The target is an MmcQ/YjbR family DNA-binding protein from a Chloroflexota bacterium.

Target sequence: MTVEDAARLALALPEVNEGTRFGHRTWFVAGQGFAWERPLSKADVRRLGGEPPPEGPLLAVRVANLEEKEVLMMDPPHGFFDIEHFRGYPAVLVRLQLVDEDLLKMALVEAWHACAPPSLAAVAPPRPLRREG

Starting antibody Fv, numbered sequentially along VH and VL: VH: DVQLQESGPSLVKPSQTLSLTCSVTGDSVTRSVWSWIRKFPGNRLEYMGYVWYDGRINYNPSLKSRISITRDTSKNQYYLDLNSVTTEDTATYYCANRPPHYWGQGTLVTVSA VL: DIVLTQSPATLSVTPGNSVSLSCRASQSVGFLLHWYQQKSHESPRLLIKYASILASGIPSRFSGSGSGTDFTLSINSVETEDFGMYFCQQMRSLVFTFGGGTKLEIK

Co-folded model of the target and the binder:
């Protein structure tokens, strides 16, 4: 998967727009960033303790709450991981080069639901409203 | 490879405490999440609880007043205690990692007078 | 607690035919649903992770689909070794629950 693939999947969701936040592409619903490019900072790399940093583009995605994040991170899907900077924050990182497309699509739907206002979530279908092409 | 083996009594009297041991080889009880799961007659499965790599524990709320999960890192074992058992606690008890990729063979515990 | 309702309770099939097993959740579990197989006198075996990801060593005739509240396990061309119990399990919350199971038996 590429960042352009992630953008396509995110923009197919209801009422999503793309902008930037801190210089990185960010996808919003009702003013809330639910997914964004998140390269590791120098501090993040230091906290890896000498492990090589992950290769390729990284996407951050919201999760509903810390409880659900904890369950997801017990045995994370291939390409999903956490960093110390996200301690206490309901988001995880996705290695786009490794993630399964269907799983990324589902993760983006769940991230959208984590951030969408209840009134919008109640009328939106569980699947993206946008069509290919 | 990870292997898990349950041990303990096969028969327990009502009102007593059911106590089981899971012996783990091929991994450390401090490096994964370790579960107790039981299967009732009639094939219903119940996730009883689990212990995290750092020692935190989550219990099924339906059992919270009666269940205790502990571990002994020096023996690489973890344990189930279920207090005040009744005949409804008759089941096959499994230890497993999380998500359960590796299961013990299971041990049938009958609660009978 | 999140209740998982599996249907049918029993499914009789001739080997070679294809089947689908249903799991319905009382509230959304997103994609955090796993499928297990348990044959007679054996421990359960993980088949499908995260609704659709085939677990290591599982034959490709098994597949999973669905999200949210409605999930399906499909077995294309059932083999005699596939008979047994099938369970879904959710991992959306810290209180994990299983479905009631579907028994797959020879017709």
């Amino acid at each position: 998967m590429t960042v352009e693939d992630a953008a396509r999947l995110a923009l197919a969701l209801p009422e999503v727009n793309e902008g930037t936040r801190f210089g990185h592409r960010t996808w919003f619903v009702a003013g809330q960033g639910f997914a964004w490019e998140r390269p590791l900072s120098k501090a993040d790399v230091r906290r890896l303790g000498g492990e090589p940093p992950p290769e390729g583009p990284l996407l951050a995605v919201r999760v509903a709450n810390l409880e659900e994040k904890e369950v997801l991170m017990m045995d994370p899907p291939h390409g999903f991981f956490d960093i110390e900077h996200f301690r206490g924050y309901p988001a995880v990182l996705v290695r786009l080069q490794l993630v399964d497309e269907d799983l990324l699509k589902m993760a983006l739907v769940e991230a959208w639901h984590a951030c969408a206002p209840p009134s919008l979530a109640a009328v939106a279908p569980p699947r993206p409203l946008r069509r290919e092409g | 490879d990870v292997q898990l083996q349950e041990s303990g009594p096969s028969l327990v009297k009502p009102s007593q405490t059911l106590s089981l041991t899971c012996s783990v080889t091929g991994d450390s009880v401090t490096r994964s999440v370790w579960s107790w799961i039981r299967k009732f007659p009639g094939n219903r499965l119940e996730y009883m609880g689990y212990v995290w790599y750092d020692g935190r524990i989550n219990y099924n709320p339906s059992l919270k007043s009666r269940i205790s999960i502990t571990r002994d890192t020096s023996k690489n074992q973890y344990y189930l205690d279920l207090n005040s058992v009744t005949t409804e606690d008759t089941a096959t008890y499994y230890c497993a990692n999380r998500p359960p990729h590796y299961w013990g063979q299971g041990t049938l515990v009958t609660v009978s007078a | 607690d999140i209740v998982l309702t599996q249907s049918p309770a029993t499914l009789s099939v001739t080997p070679g035919n294809s089947v689908s097993l249903s799991c319905r959740a009382s509230q959304s579990v997103g994609f955090l649903l796993h499928w297990y197989q348990q044959k007679s006198h054996e421990s359960p075996r993980l088949l499908i992770k995260y609704a659709s990801i085939l677990a290591s060593g599982i034959p490709s005739r098994f597949s999973g689909s669905g999200s949210g509240t409605d999930f399906t396990l499909s077995i294309n061309s059932v083999e005699t070794e596939d008979f047994g119990m099938y369970f879904c399990q959710q991992m959306r919350s810290l209180v994990f629950t299983f479905g009631g199971g579907t028994k797959l038996e020879i017709k």

Every structure here, and every rise or fall in binding, is computed rather than measured.

Does the VH His101Lys + VL Tyr50Asn + VL Phe96Leu variant hold the target more tightly? Seemingly not; its predicted grip loosens sharply, with no reliable pose. In the starting baseline, VH His101 has no steady contact, but VL Tyr50 hydrogen-bonds to the backbone of the target's Asp75 and rests on Pro77, while VL Phe96 covers Val71 and Met74. Shrinking both aromatics may leave these surfaces uncovered.

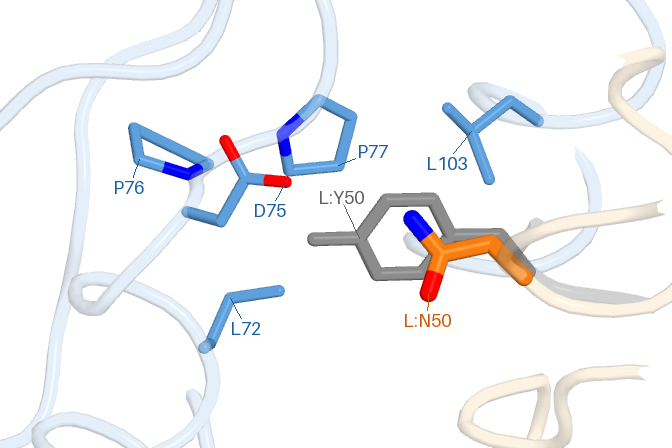
VL Tyr50Asn on the earlier pose near Asp75 and Pro77, with the old side chain gray, the new orange and target residues blue. In every panel, a dashed line is a polar contact in that particular model; some don't hold up in repeat predictions, and the text doesn't count them.

Would VH Ser32Lys + VH His101Arg + VL Met91Phe leave binding unaffected? No, predicted binding rises, and this becomes the baseline. Neither VH position steadily touches the target before or after. In CDR-L3, VL Phe91 meets the target's Val71 as methionine did. A rigid ring may fit that hydrophobic spot better, though the contacts cannot apportion the gain.

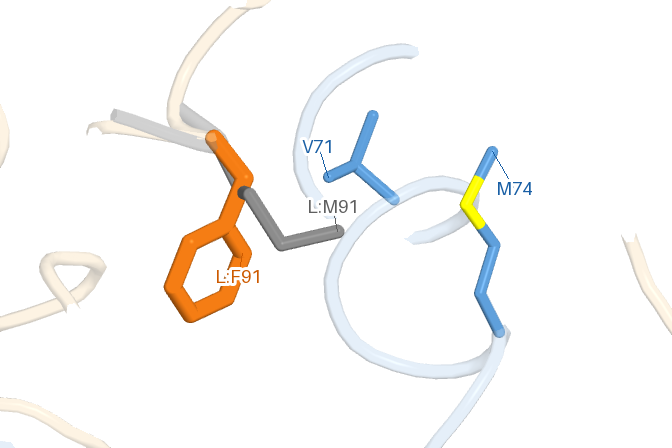
VL Met91Phe beside the target's Val71 and Met74.

After VH Trp52Arg + VH Asp54Asn + VL Ser52Lys, does binding go down? No, it is predicted to go up, and all three swaps carry forward. In CDR-H2, VH Arg52 keeps tryptophan's contacts with the target's Glu70 and Met74 and adds a salt bridge to Glu70; VH position 54 still makes no steady contact. In CDR-L2, VL Lys52 lies along Met106 and pairs with Asp102, both of which serine only grazed. Added positive charge plausibly suits this acidic surface, although VL Arg92 loses its bridge to Glu110.

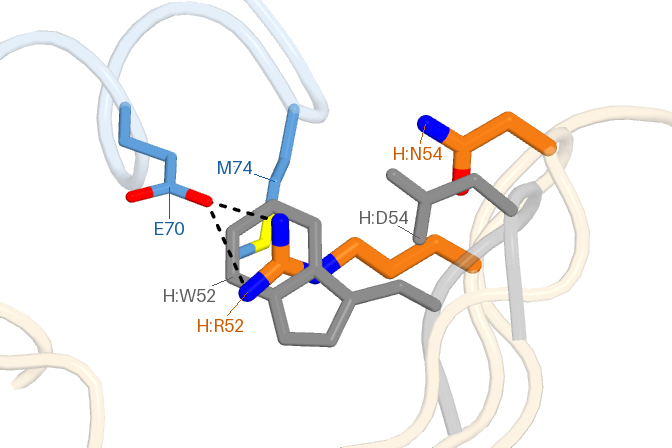
VH Trp52Arg + VH Asp54Asn with the target's Glu70 and Met74.

Is VH Pro99Leu + VL Gly30Thr + VL Phe31Ile worth making? Probably not; binding is predicted to fall steeply. VH Leu99 adds the target's Met74 to proline's Asp75 contact, and VL Thr30 settles against Glu110. But in CDR-L1, VL Phe31 spanned Leu103, Met106, Ala107 and Glu110, whereas isoleucine reaches only Met106. Losing that broad coverage of a helix may outweigh the additions.

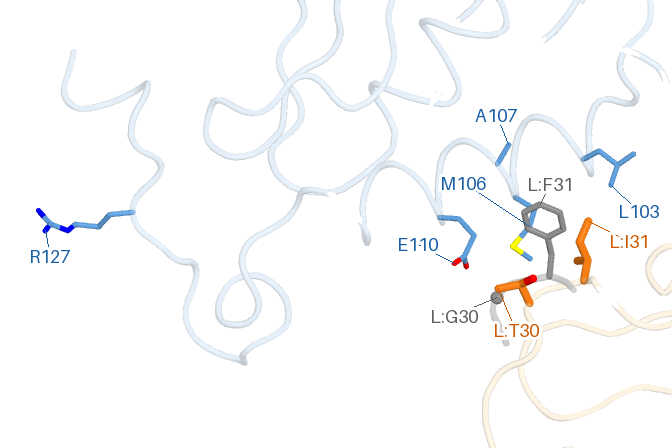
VL Gly30Thr + VL Phe31Ile near the target's Leu103, Met106, Ala107 and Glu110.

Is VH Arg52Ser + VH Pro99Leu + VL Lys52Ser predicted to strengthen or weaken binding? To weaken it greatly. The pose shifts, and VH Leu99 meets the target's Val71 and Met74. Short, neutral serines cannot replace the salt bridges to Glu70 and Asp102, a likely cost even though VH Arg98 gains one to Asp75.

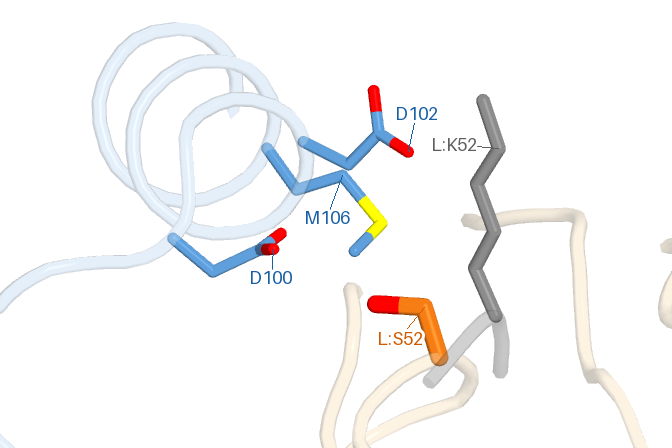
VL Lys52Ser near the target's Asp102 and Met106.

Does VH Tyr53Phe + VL Ser93Gly tighten the grip? Seemingly not; the modelled hold is far weaker. Both positions barely reach the target before or after, yet VH Arg56 loses its bridge to the target's Glu70, and VL Leu94 its backbone hydrogen bond to Glu67. Glycine may make CDR-L3 too flexible to keep its neighbour in place.

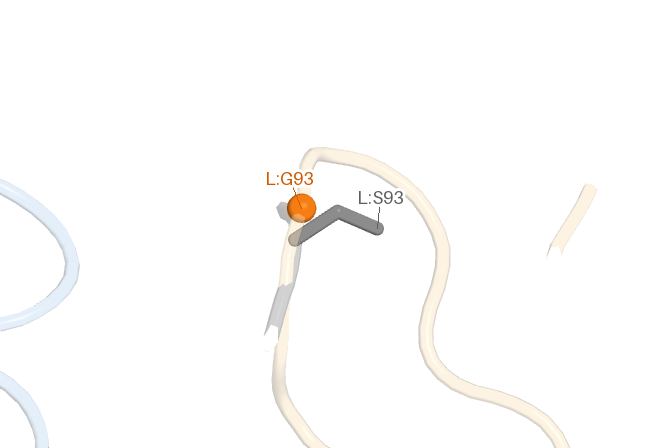
VL Ser93Gly, with the old binder laid onto the new pose and no target residue close enough to draw.

Is it true that VH Pro99Arg + VL Arg92Asp + VL Phe96Ser would make no difference? No, predicted binding drops sharply, and no pose can be trusted. VH Pro99 sat against the target's Asp75, VL Arg92 paired with Glu68, and VL Phe96 covered Val71. Aspartate probably turns attraction into repulsion, while serine gives up hydrophobic cover.

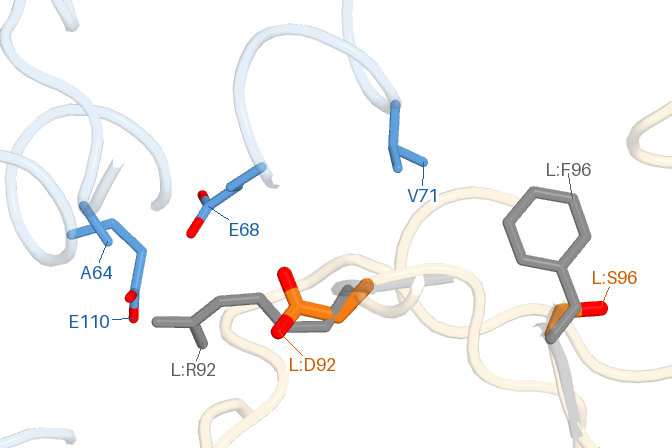
VL Arg92Asp + VL Phe96Ser on the earlier pose near the target's Glu68 and Val71.

Does binding decline with VH Asn58Tyr + VL Leu32Glu + VL Phe91Tyr? Yes, steeply in the prediction, which finds no convincing pose. VH Asn58 had no steady contact. VL Leu32 lay against the target's Glu68, where another glutamate would likely be repelled, and the new hydroxyl at VL position 91 may sit poorly beside nonpolar Val71.

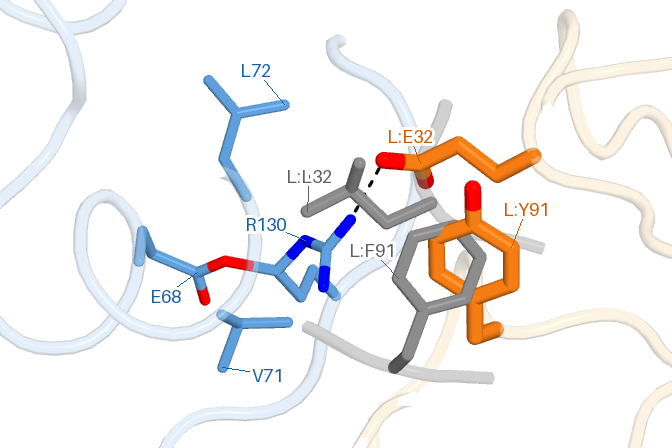
VL Leu32Glu + VL Phe91Tyr near the target's Glu68 and Val71.

What about VL Tyr50Leu + VL Arg92Pro + VL Phe96Tyr: worth it? Probably not; a large loss is predicted, without a dependable pose. Leucine lacks the ring VL Tyr50 laid on the target's Pro77 and Leu103, proline cannot bridge to Glu68, and tyrosine brings a polar group toward Val71. Any of these could contribute.

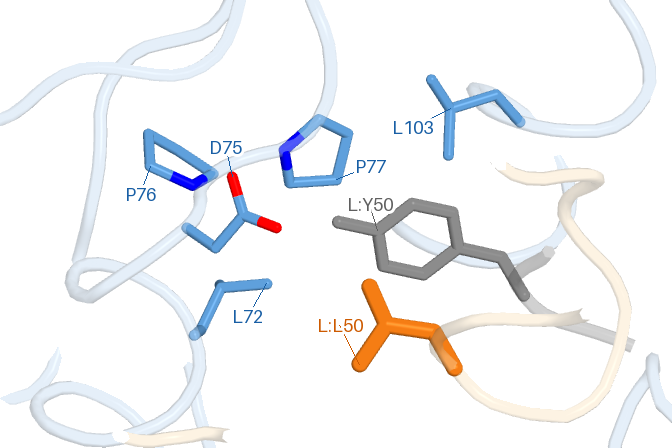
VL Tyr50Leu near the target's Asp75, Pro77 and Leu103.

Should VL Tyr50Val + VL Lys52Arg + VL Ser93Asn strengthen or weaken binding? The prediction is much weaker binding, in a shifted pose. VL Val50 keeps the target's Pro77 but loses Leu103 and the Asp75 hydrogen bond. VL Arg52 pairs with Asp100 instead of Asp102, and VL Asn93 makes no steady contact. VH Tyr50 and VH Arg52 also slip off Met74, suggesting that changes in VL can unseat VH.

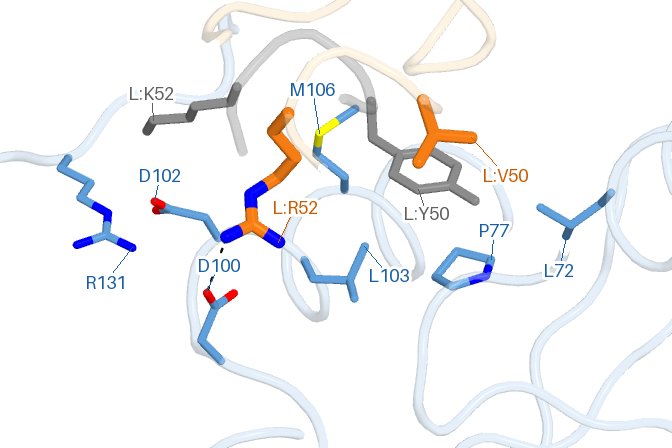
VL Tyr50Val + VL Lys52Arg near the target's Pro77, Asp100, Asp102 and Leu103.

Does the VH Pro99Leu + VL Ala51Ile variant hold on more tightly? Seemingly yes; predicted binding improves, making this the baseline. In CDR-H3, VH Leu99 touches the target's Met74 as well as Asp75, and neighbouring VH Arg98 bridges to Asp75. VL Ile51 reaches Met106, which alanine did not. Both swaps add hydrophobic contact with a methionine, and the earlier losses with VH Leu99 probably came from its companion swaps.

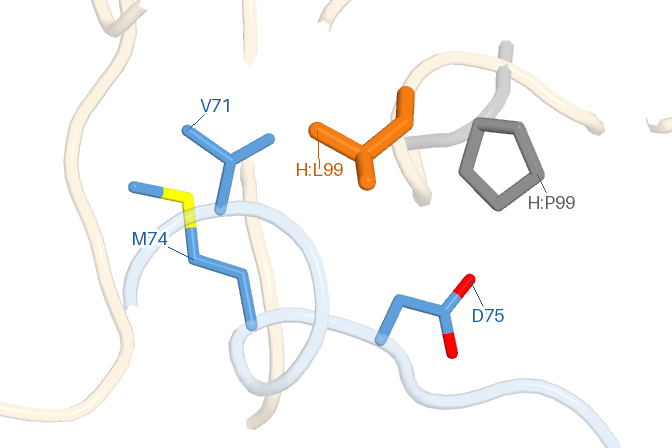
VH Pro99Leu beside the target's Val71, Met74 and Asp75.

Would binding be unchanged by VL Tyr50Thr + VL Lys52Asn? No, it is expected to fall a long way, and the pose becomes uncertain. These smaller, neutral residues remove the ring on the target's Pro77 and Leu103 and the charge facing Asp102, probably undoing much of CDR-L2's hold.

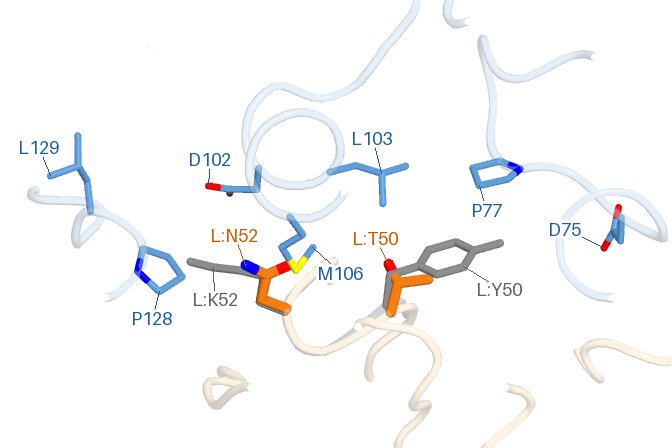
VL Tyr50Thr + VL Lys52Asn on the earlier pose near the target's Pro77, Asp102 and Leu103.

After VH Arg52Glu + VL Phe31Leu + VL Lys52Arg, does binding go down? Yes, predicted binding falls heavily, with no credible pose. VH Glu52 would face the target's Glu70 with like charge, and VL Leu31 offers less surface to the patch around Leu103 and Met106. VL Arg52 stays positive but may not reproduce lysine's pairing with Asp102.

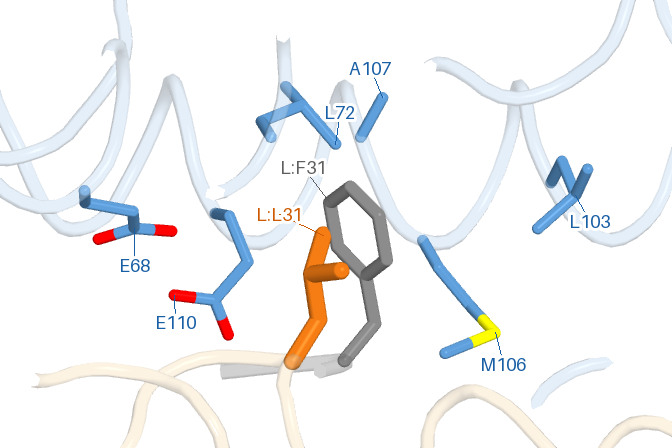
VL Phe31Leu near the target's Leu72, Leu103, Met106 and Ala107.

Would VH Val33Thr + VL Gly30Lys + VL Ile51Val pay off? Probably not; a large drop is predicted. Where glycine hardly touched, VL Lys30 bridges to the target's Glu68 and Glu110. However, the pose shifts, the more polar VH Thr33 only brushes Met74, and the shorter VL Val51 loses Met106. New salt bridges apparently need not compensate for lost packing.

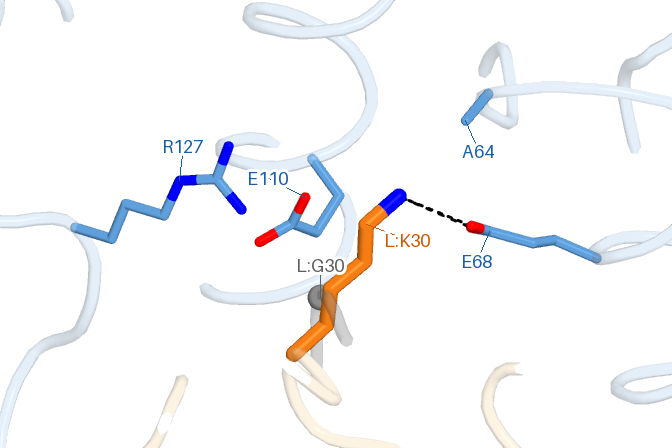
VL Gly30Lys near the target's Glu68 and Glu110.

Is VL Ile51Met + VL Leu94Asn predicted to strengthen or weaken binding? To weaken it greatly. VL Met51 only skims the target's Met106 and Leu103. VL Asn94 hydrogen-bonds to Glu67 but gives up leucine's contacts with Glu70 and Val71. Both sites seem to prefer a snug, branched hydrophobic residue.

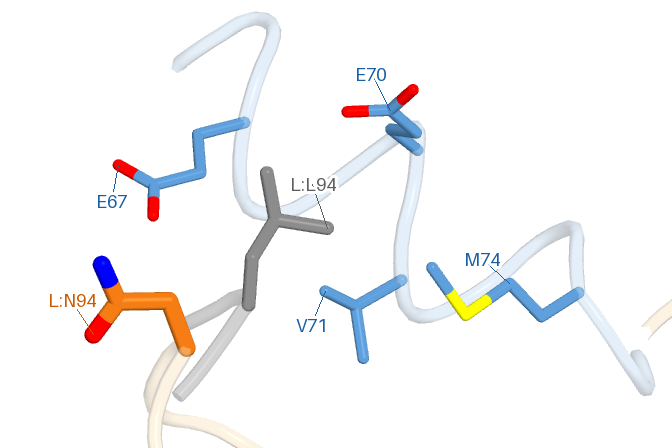
VL Leu94Asn near the target's Glu67, Glu70 and Val71.

Does VH Arg101Ser + VL Phe91Ile + VL Leu94Asn grip more tightly? Seemingly not; its predicted grip loosens. VH Ser101 gains a hydrogen bond to the target's Asp75, and VL Ile91 still meets Val71. But the pose moves, VL Asn94 scarcely reaches Glu67, and VL Lys52 draws back from Asp102. Reduced cover over Val71 may again contribute.

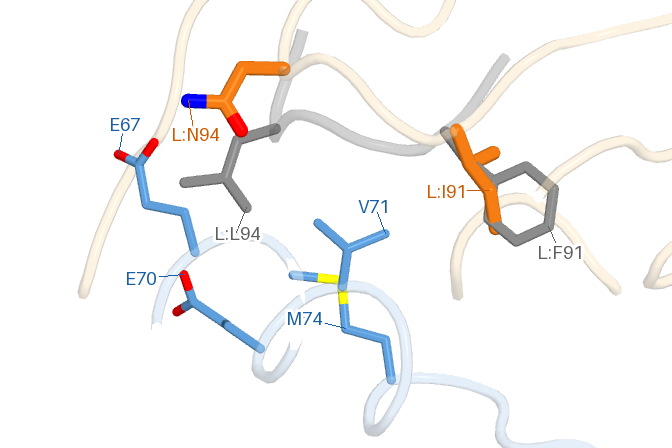
VL Phe91Ile + VL Leu94Asn near the target's Glu67 and Val71.

The best design combines VH Ser32Lys + Trp52Arg + Asp54Asn + Pro99Leu + His101Arg with VL Ala51Ile + Ser52Lys + Met91Phe. It has a confidently modelled interface and is predicted to bind far better than the start.

Its sequence: VH: DVQLQESGPSLVKPSQTLSLTCSVTGDSVTRKVWSWIRKFPGNRLEYMGYVRYNGRINYNPSLKSRISITRDTSKNQYYLDLNSVTTEDTATYYCANRLPRYWGQGTLVTVSA VL: DIVLTQSPATLSVTPGNSVSLSCRASQSVGFLLHWYQQKSHESPRLLIKYIKILASGIPSRFSGSGSGTDFTLSINSVETEDFGMYFCQQFRSLVFTFGGGTKLEIK

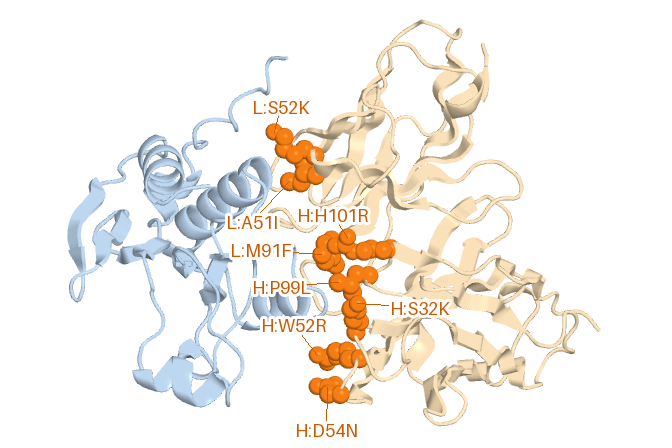
The final complex, with the target pale blue, the binder pale orange and side chains that differ from the start as orange spheres.

So what does this target want? The predictions favor hydrophobic cover ringed by positive charge. The target's Val71 takes VL Phe91, Leu94 and Phe96, and its Met74 takes VH Val33, Tyr50 and Leu99. The surface around Pro77, Leu103 and Met106 suits the rings of VL Phe31 and Tyr50, with branched VL Ile51 alongside. Among the target's acids, Glu70 pairs with VH Arg52 and Arg56, Asp75 with VH Arg98, Glu68 with VL Arg92, and Asp102 with VL Lys52.

Although no swap is tested alone, the predictions argue against placing acids opposite these acids, shrinking the VL aromatics, putting glycine at VL position 93, or trading hydrophobic packing for an extra polar contact.